# Sequence edits in a nanobody designed against Acinetobacter populi cytochrome B

The target is cytochrome B from Acinetobacter populi, and the sequence used may represent a single domain of it. The site is a mostly helical surface that mixes charged side chains with small hydrophobic patches.

Target sequence: MMKKAFFTGIMVFNALMISNLSMAADLGEDMSILAKNYQAFNTAATTTDALQALAQMHTASLDAKQSTPMKLMDLPEDDPQIKAYQNAMDRLTTEIDEITDLVKAGKLEDAKQQGKVIEQMKSENHKLFK

Starting nanobody (VHH) sequence: QVQLQESGGGLVQAGGSLRLSCAASGRTFSIYFMAWFRQTPGKEREFVAAIRLNTGRTLYADSVKGRLTISRGNAKNTVSLQMNVLKPDDTAVYYCAADEDYYEDPYEYWGQGTQVTVSS

Modelled complex:
Amino acid sequence: MMKKAFFTGIMVFNALMISNLSMAADLGEDMSILAKNYQAFNTAATTTDALQALAQMHTASLDAKQSTPMKLMDLPEDDPQIKAYQNAMDRLTTEIDEITDLVKAGKLEDAKQQGKVIEQMKSENHKLFK
Amino acid sequence: QVQLQESGGGLVQAGGSLRLSCAASGRTFSIYFMAWFRQTPGKEREFVAAIRLNTGRTLYADSVKGRLTISRGNAKNTVSLQMNVLKPDDTAVYYCAADEDYYEDPYEYWGQGTQVTVSS
């Protein structure tokens, strides 16, 4: 059975999560989802639990790329700072992908060690939002 | 509705080489990650190597690093496992497995396996 419906359901689920809040809060919610699931990933004892947390982080990182940080809201879409933000989200998504691949390879401890890079990325990206 | 077919197994002397191949067919558009596992009698299946098809990124078990190489094959949705400097400990049934990106229950699809036997 193909999982097209599951992927589509994830995208719809995220849209429903934002429906009753102002659009200005979307990025904050994505960052909250990333933080919660990063903790769930770090404490996961099984491949299944780790993969579930990483899937939520992946979705949130893609959604965060579609948002504009408050600090950059007045800039045109092609501004280098907007591109830098989008590139930072791409790097985060790529890192989540690499960690996910390690978990699929049965390398849960290696995945958790590599996942420490996400703490550094979180700190660096926080400076961009100030 | 994804079928995986392995080929290339056989008997080889220690120090020799073999190349395994796995082709995915059917509804393959969501398959982004393919892997090789191996199993000896009485043991659990052991991860050997994997490749992310869209990027080519590879991962290896420590026990095979530097001797086995996974790569994308010549045909779409095909992967190969080049096996060099083979040891008797590499004797096993080798299975191809495939998975979808961000599917929470990994390795939904498996091949039938191909026997690799490395003689002393």

Residues are numbered sequentially along each chain, not by an antibody scheme. All structures and outcomes here come from computational prediction, and none from an experiment. Each variant is built on and compared with the baseline, the best design up to that point.

In the starting model, binder R52 and R57 in CDR2 form salt bridges with target D101, while binder D99 in CDR3 forms one with target K104. Binder F33 in CDR1 rests against both target residues. Binder Y107 also meets target K104, and binder Y102 lies across target A55, H58, D97 and T100.

Variant 1. E108D, in CDR3, leaves predicted binding essentially unchanged, and the baseline is retained. Neither acidic side chain holds a steady contact with the target. The pose shifts: binder Y103 reaches target A55, binder E104 leaves target Q52, and binder R52 is no longer near the like charge of target K104. Together these changes bring no evident advantage.

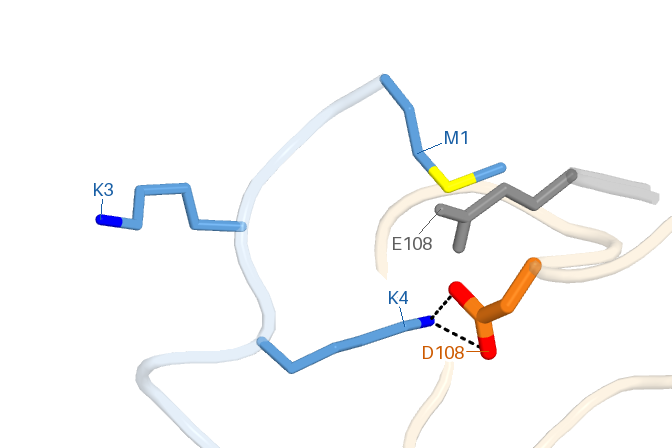
The E108D edit with target M1, K3 and K4, showing the old side chain in gray, the new one in orange and target residues in blue. The close-ups each come from a single predicted structure, whose polar contacts are dashed; the discussion ignores those that don't recur across predictions.

Variant 2. E108I gives weaker predicted binding and is dropped. The glutamate has no stable partner on the target, and the variant cannot be placed reliably, so contacts do not explain the result. Since aspartate is tolerated here, the loop may prefer an acidic or polar residue to a branched hydrophobic one.

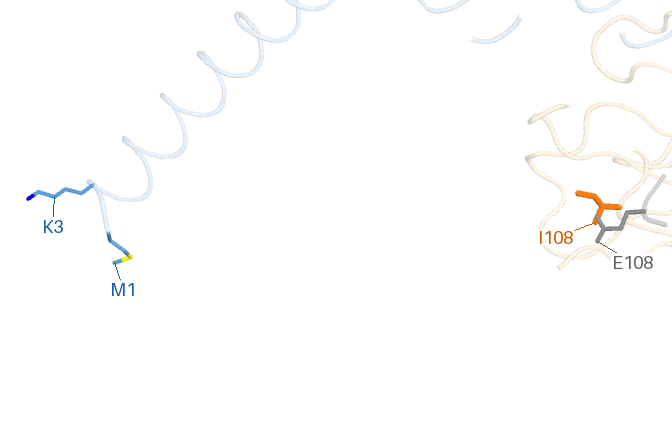
The E108I edit, shown with target M1 and K3.

Variant 3. Y102P, in CDR3, is disfavored by the calculation. In the baseline, the tyrosine covers target A55, H58, D97 and T100 and hydrogen-bonds to D97. With proline, no dependable complex emerges. Proline lacks both the aromatic ring and the hydroxyl and also restricts the backbone, so lost contacts or an altered loop could be responsible.

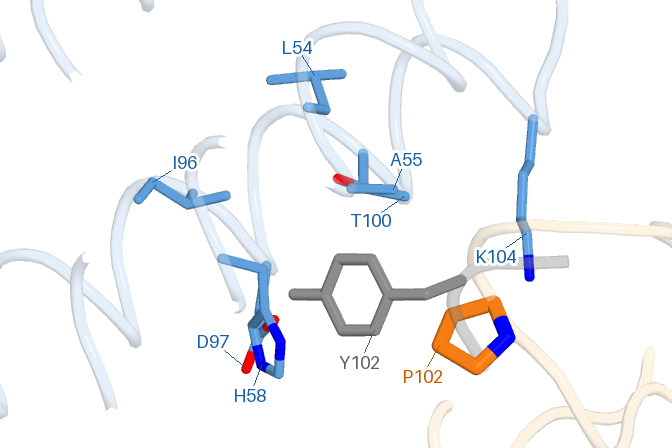
The Y102P edit among target residues including A55, H58, D97 and T100.

Variant 4. With R57G in CDR2 and Y107S in CDR3, predicted binding is much weaker. Binder R57 originally lies against target E98, hydrogen-bonds to its backbone and pairs with target D101. Binder Y107 lies against target K104 and bonds to its backbone. The variant has no well-defined pose. Both replacements are probably too short to preserve these contacts, but their separate costs cannot be assigned.

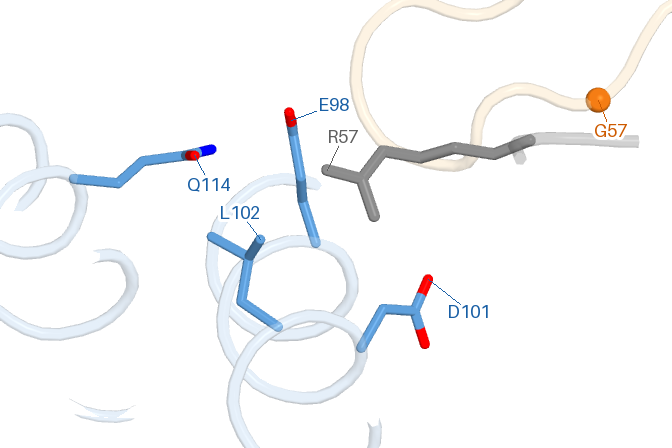
The R57G edit, shown with target E98, D101, L102 and Q114.

Variant 5. F33H, in CDR1, is strongly disfavored by the calculation. Phenylalanine sits against target D101 and K104, whereas the histidine variant cannot be positioned with confidence. Even charged residues expose nonpolar carbon atoms, and a phenyl ring plausibly covers these better than the smaller, more polar imidazole.

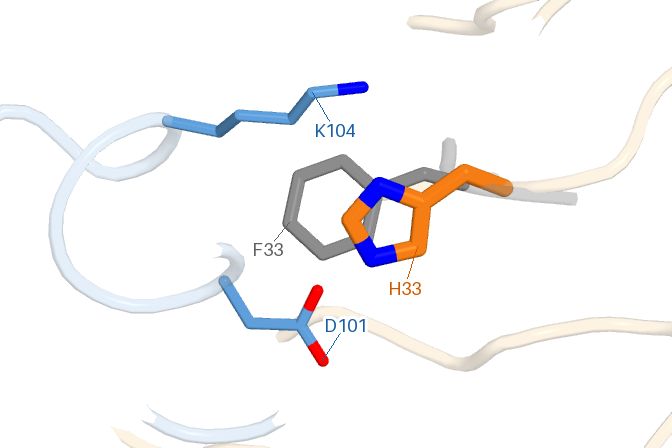
The F33H edit beside target D101 and K104.

Variant 6. F29I, also in CDR1, makes no appreciable difference to predicted binding and is not carried forward. Neither residue engages the target consistently. An exchange of hydrophobic side chains outside the contact surface appears to be tolerated here.

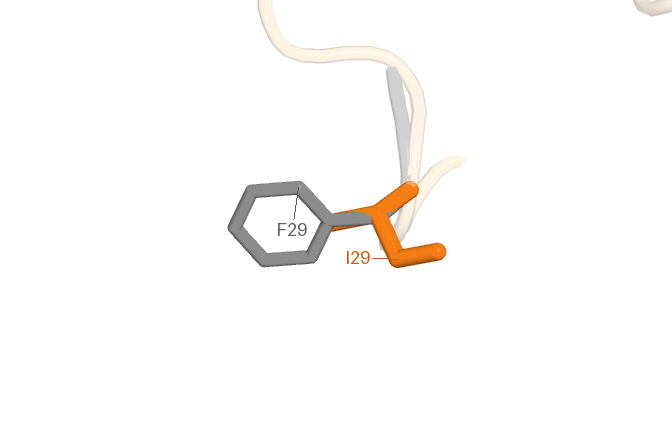
The F29I edit, with the old binder laid onto the new pose and no target residue near enough to draw.

Variant 7. R57H weakens predicted binding. Arginine supplies a salt bridge to target D101, along with packing and a hydrogen bond to the backbone at target E98, and the histidine variant yields no trustworthy pose. Histidine is shorter and mostly uncharged at neutral pH, which suggests that this position depends on reach, positive charge or both.

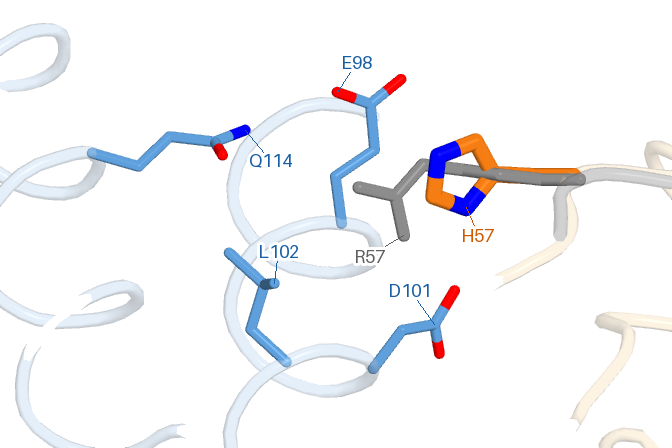
The R57H edit, shown with target E98, D101, L102 and Q114.

Variant 8. L59V in CDR2 and E104R in CDR3 together give stronger predicted binding, and both enter the baseline. Binder L59 touches target D101 and L102, while the valine keeps D101 and meets target A105 and K107 instead of L102. Binder E104 rests on target Q52, while the arginine only grazes target T48. Elsewhere, binder R52 is no longer close to target K104, and binder Y102 loses target A55. A better fit for valine, the charge reversal or reduced repulsion could each contribute, but neither edit is tested alone.

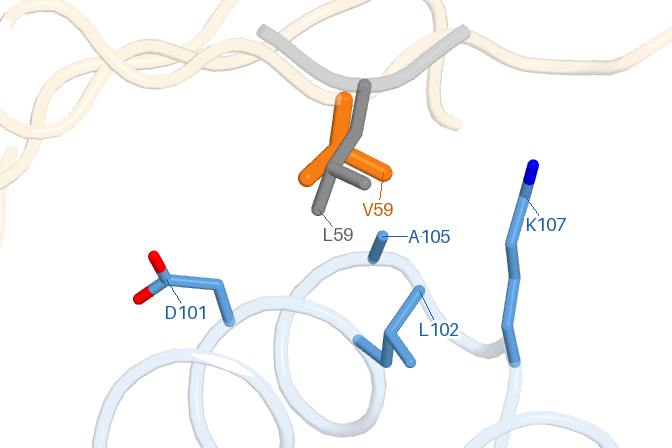
The L59V edit with target D101, L102, A105 and K107.

Variant 9. F33L is disfavored by the calculation relative to the new baseline. Leucine makes only glancing contact with target D101 and K104, where phenylalanine packs against both, and binder Y107 loses its hydrogen bond to the target K104 backbone. Hydrophobicity alone seems insufficient, and the size and flat shape of the ring probably matter.

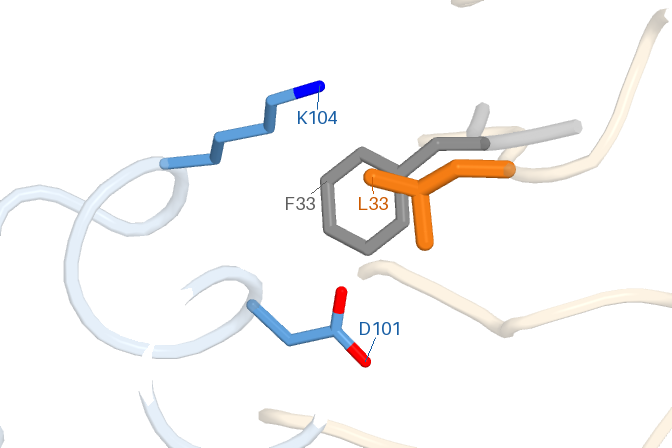
The F33L edit beside target D101 and K104.

Variant 10. D105P, in CDR3, strengthens predicted binding and is carried forward. Neither aspartate nor proline has a lasting target contact, but nearby binder Y102 regains target A55 and binder Y103 gains a hydrogen bond to target T59. The benefit is probably indirect: proline limits backbone motion and may hold the loop in a shape that presents its neighbors well.

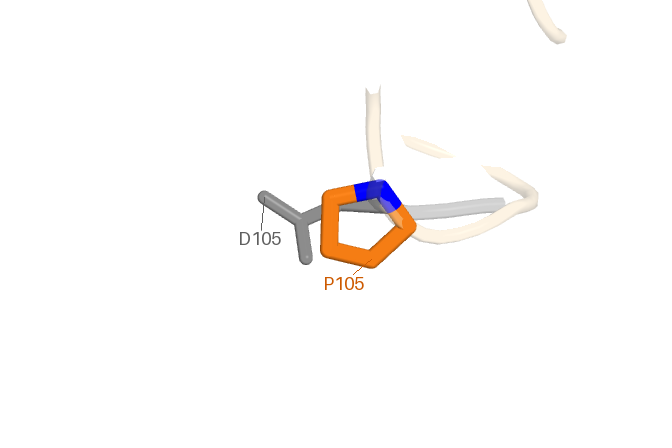
The D105P edit, with no target residue near enough to draw.

Variant 11. F33Q makes predicted binding much weaker. Glutamine trades the packing on target D101 and K104 for a hydrogen bond to D101. Binder Y32 and P106 gain contacts with target K104, but binder R57 and Y107 lose their hydrogen bonds to the target backbone, and binder V59 leaves target K107. The new contacts apparently cannot replace a ring that may help seat the surrounding interface.

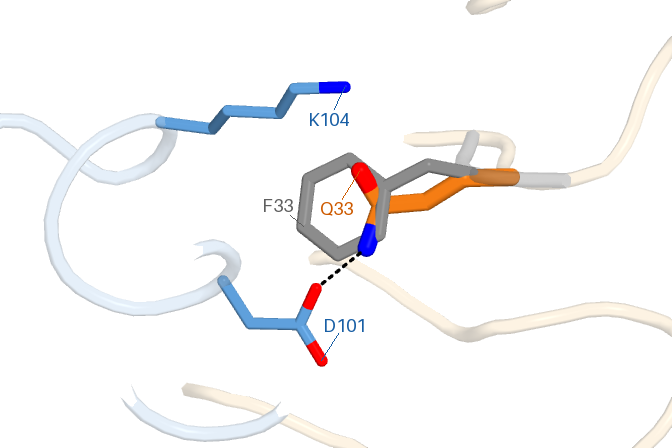
The F33Q edit beside target D101 and K104.

Variant 12. Y107I is heavily disfavored by the calculation. The tyrosine lies along target K104 and hydrogen-bonds to its backbone, and with isoleucine the binder's placement becomes uncertain. Isoleucine offers neither an aromatic face nor a side-chain hydrogen bond donor, and either loss could underlie the result.

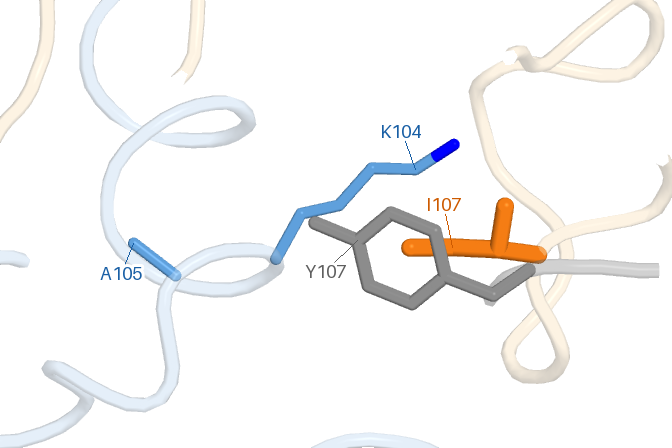
The Y107I edit with target K104 and A105.

Variant 13. Combining D99Q and Y103W in CDR3 leads to far weaker predicted binding. In the baseline, binder D99 packs and forms a salt bridge with target K104, while binder Y103 touches target A55 and hydrogen-bonds to target T59. No reliable pose is found for the variant. Glutamine removes a charge and tryptophan adds bulk, and either or both may be at fault.

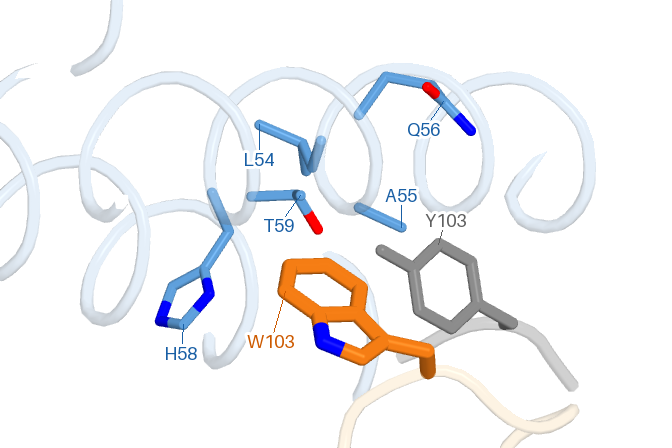
The Y103W edit with target L54, A55, Q56, H58 and T59.

Variant 14. D99S gives weaker predicted binding. Serine hydrogen-bonds to target K104 but gives up the salt bridge and packing. The backbones of binder D101 and P106 also gain hydrogen bonds to that lysine, while binder Y103 loses its bond to target T59. Neutral partners thus appear to be an incomplete substitute for a carboxylate facing the lysine's positive charge.

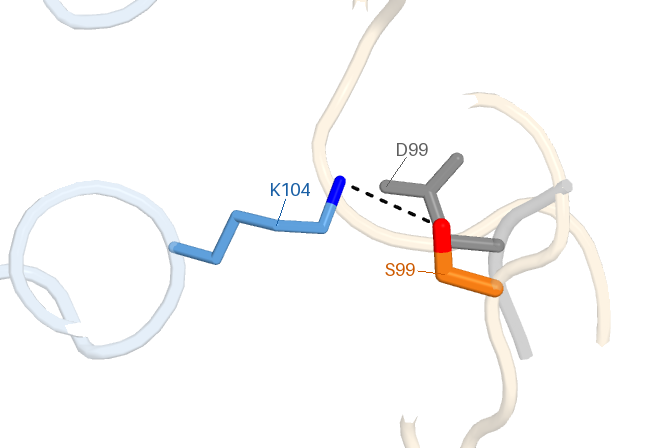
The D99S edit beside target K104.

Variant 15. The pair F33Y and D99W is strongly disfavored by the calculation. Both original residues contact target K104, binder F33 also meets target D101, and the variant settles into no convincing pose. Tryptophan removes the acid and tyrosine adds a hydroxyl, so lost charge pairing and crowding are both plausible. The effect of F33Y alone remains unknown.

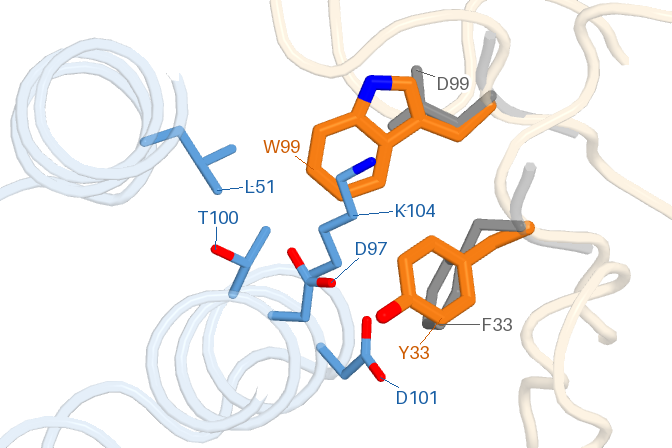
The F33Y and D99W edits, with the variant laid onto the earlier design's pose beside target L51, D97, T100, D101 and K104.

Variant 16. Y103V is favored by the calculation and becomes the baseline. Valine gives up the tyrosine's contacts with target A55 and T59 and makes no steady ones of its own. However, binder Y32 gains a hydrogen bond to target K104, and binder R52 gains a salt bridge with target D97. The smaller side chain may let the binder settle more closely onto the charged center of the site.

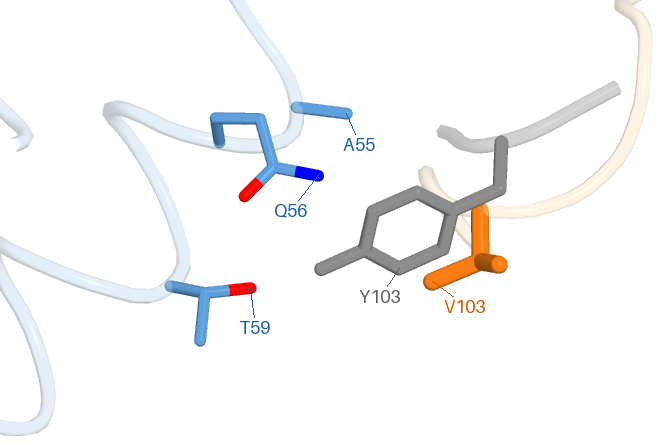
The Y103V edit with target A55, Q56 and T59.

The best design overall is variant 16, which carries L59V, Y103V, E104R and D105P. Its predicted binding is far stronger than that of the starting nanobody, and its interface is modelled with moderate confidence.

Final sequence: QVQLQESGGGLVQAGGSLRLSCAASGRTFSIYFMAWFRQTPGKEREFVAAIRLNTGRTVYADSVKGRLTISRGNAKNTVSLQMNVLKPDDTAVYYCAADEDYVRPPYEYWGQGTQVTVSS

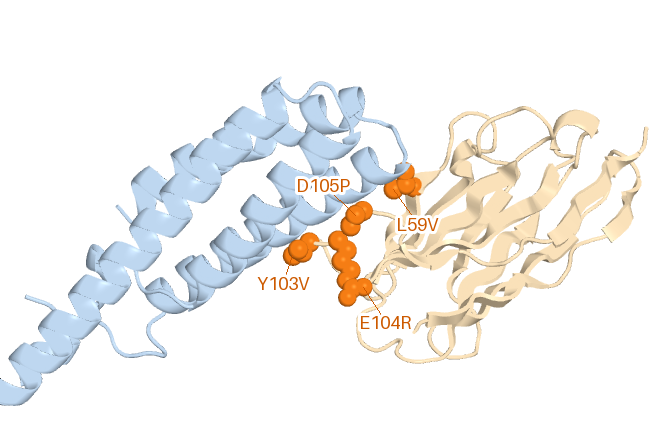
The whole final complex, with the target in pale blue, the binder in pale orange and side chains that differ from the start as orange spheres.

Against this target, the predictions favor a binder that surrounds target D101 and K104 with complementary charges and aromatic rings. In the final model, binder R52 and R57 serve the acidic patch of target D97, E98 and D101, and binder D99 pairs with target K104. Phenylalanine is preferred at binder position 33, and tyrosines at positions 102 and 107 combine packing with hydrogen bonds. Binder F47, V59, Y60 and D62 extend the interface over target A105 and K107, although these framework contacts, like those of binder R52, are not tested by any edit.

The calculation also favors valine at binder position 103 and proline at 105, which probably act through loop shape and fit, and it favors binder V59 and R104 as a pair. The changes it argues against are histidine, leucine or glutamine at binder position 33, a shorter neutral residue at 57, loss of the acid at 99, proline at 102, and isoleucine at 107 or 108.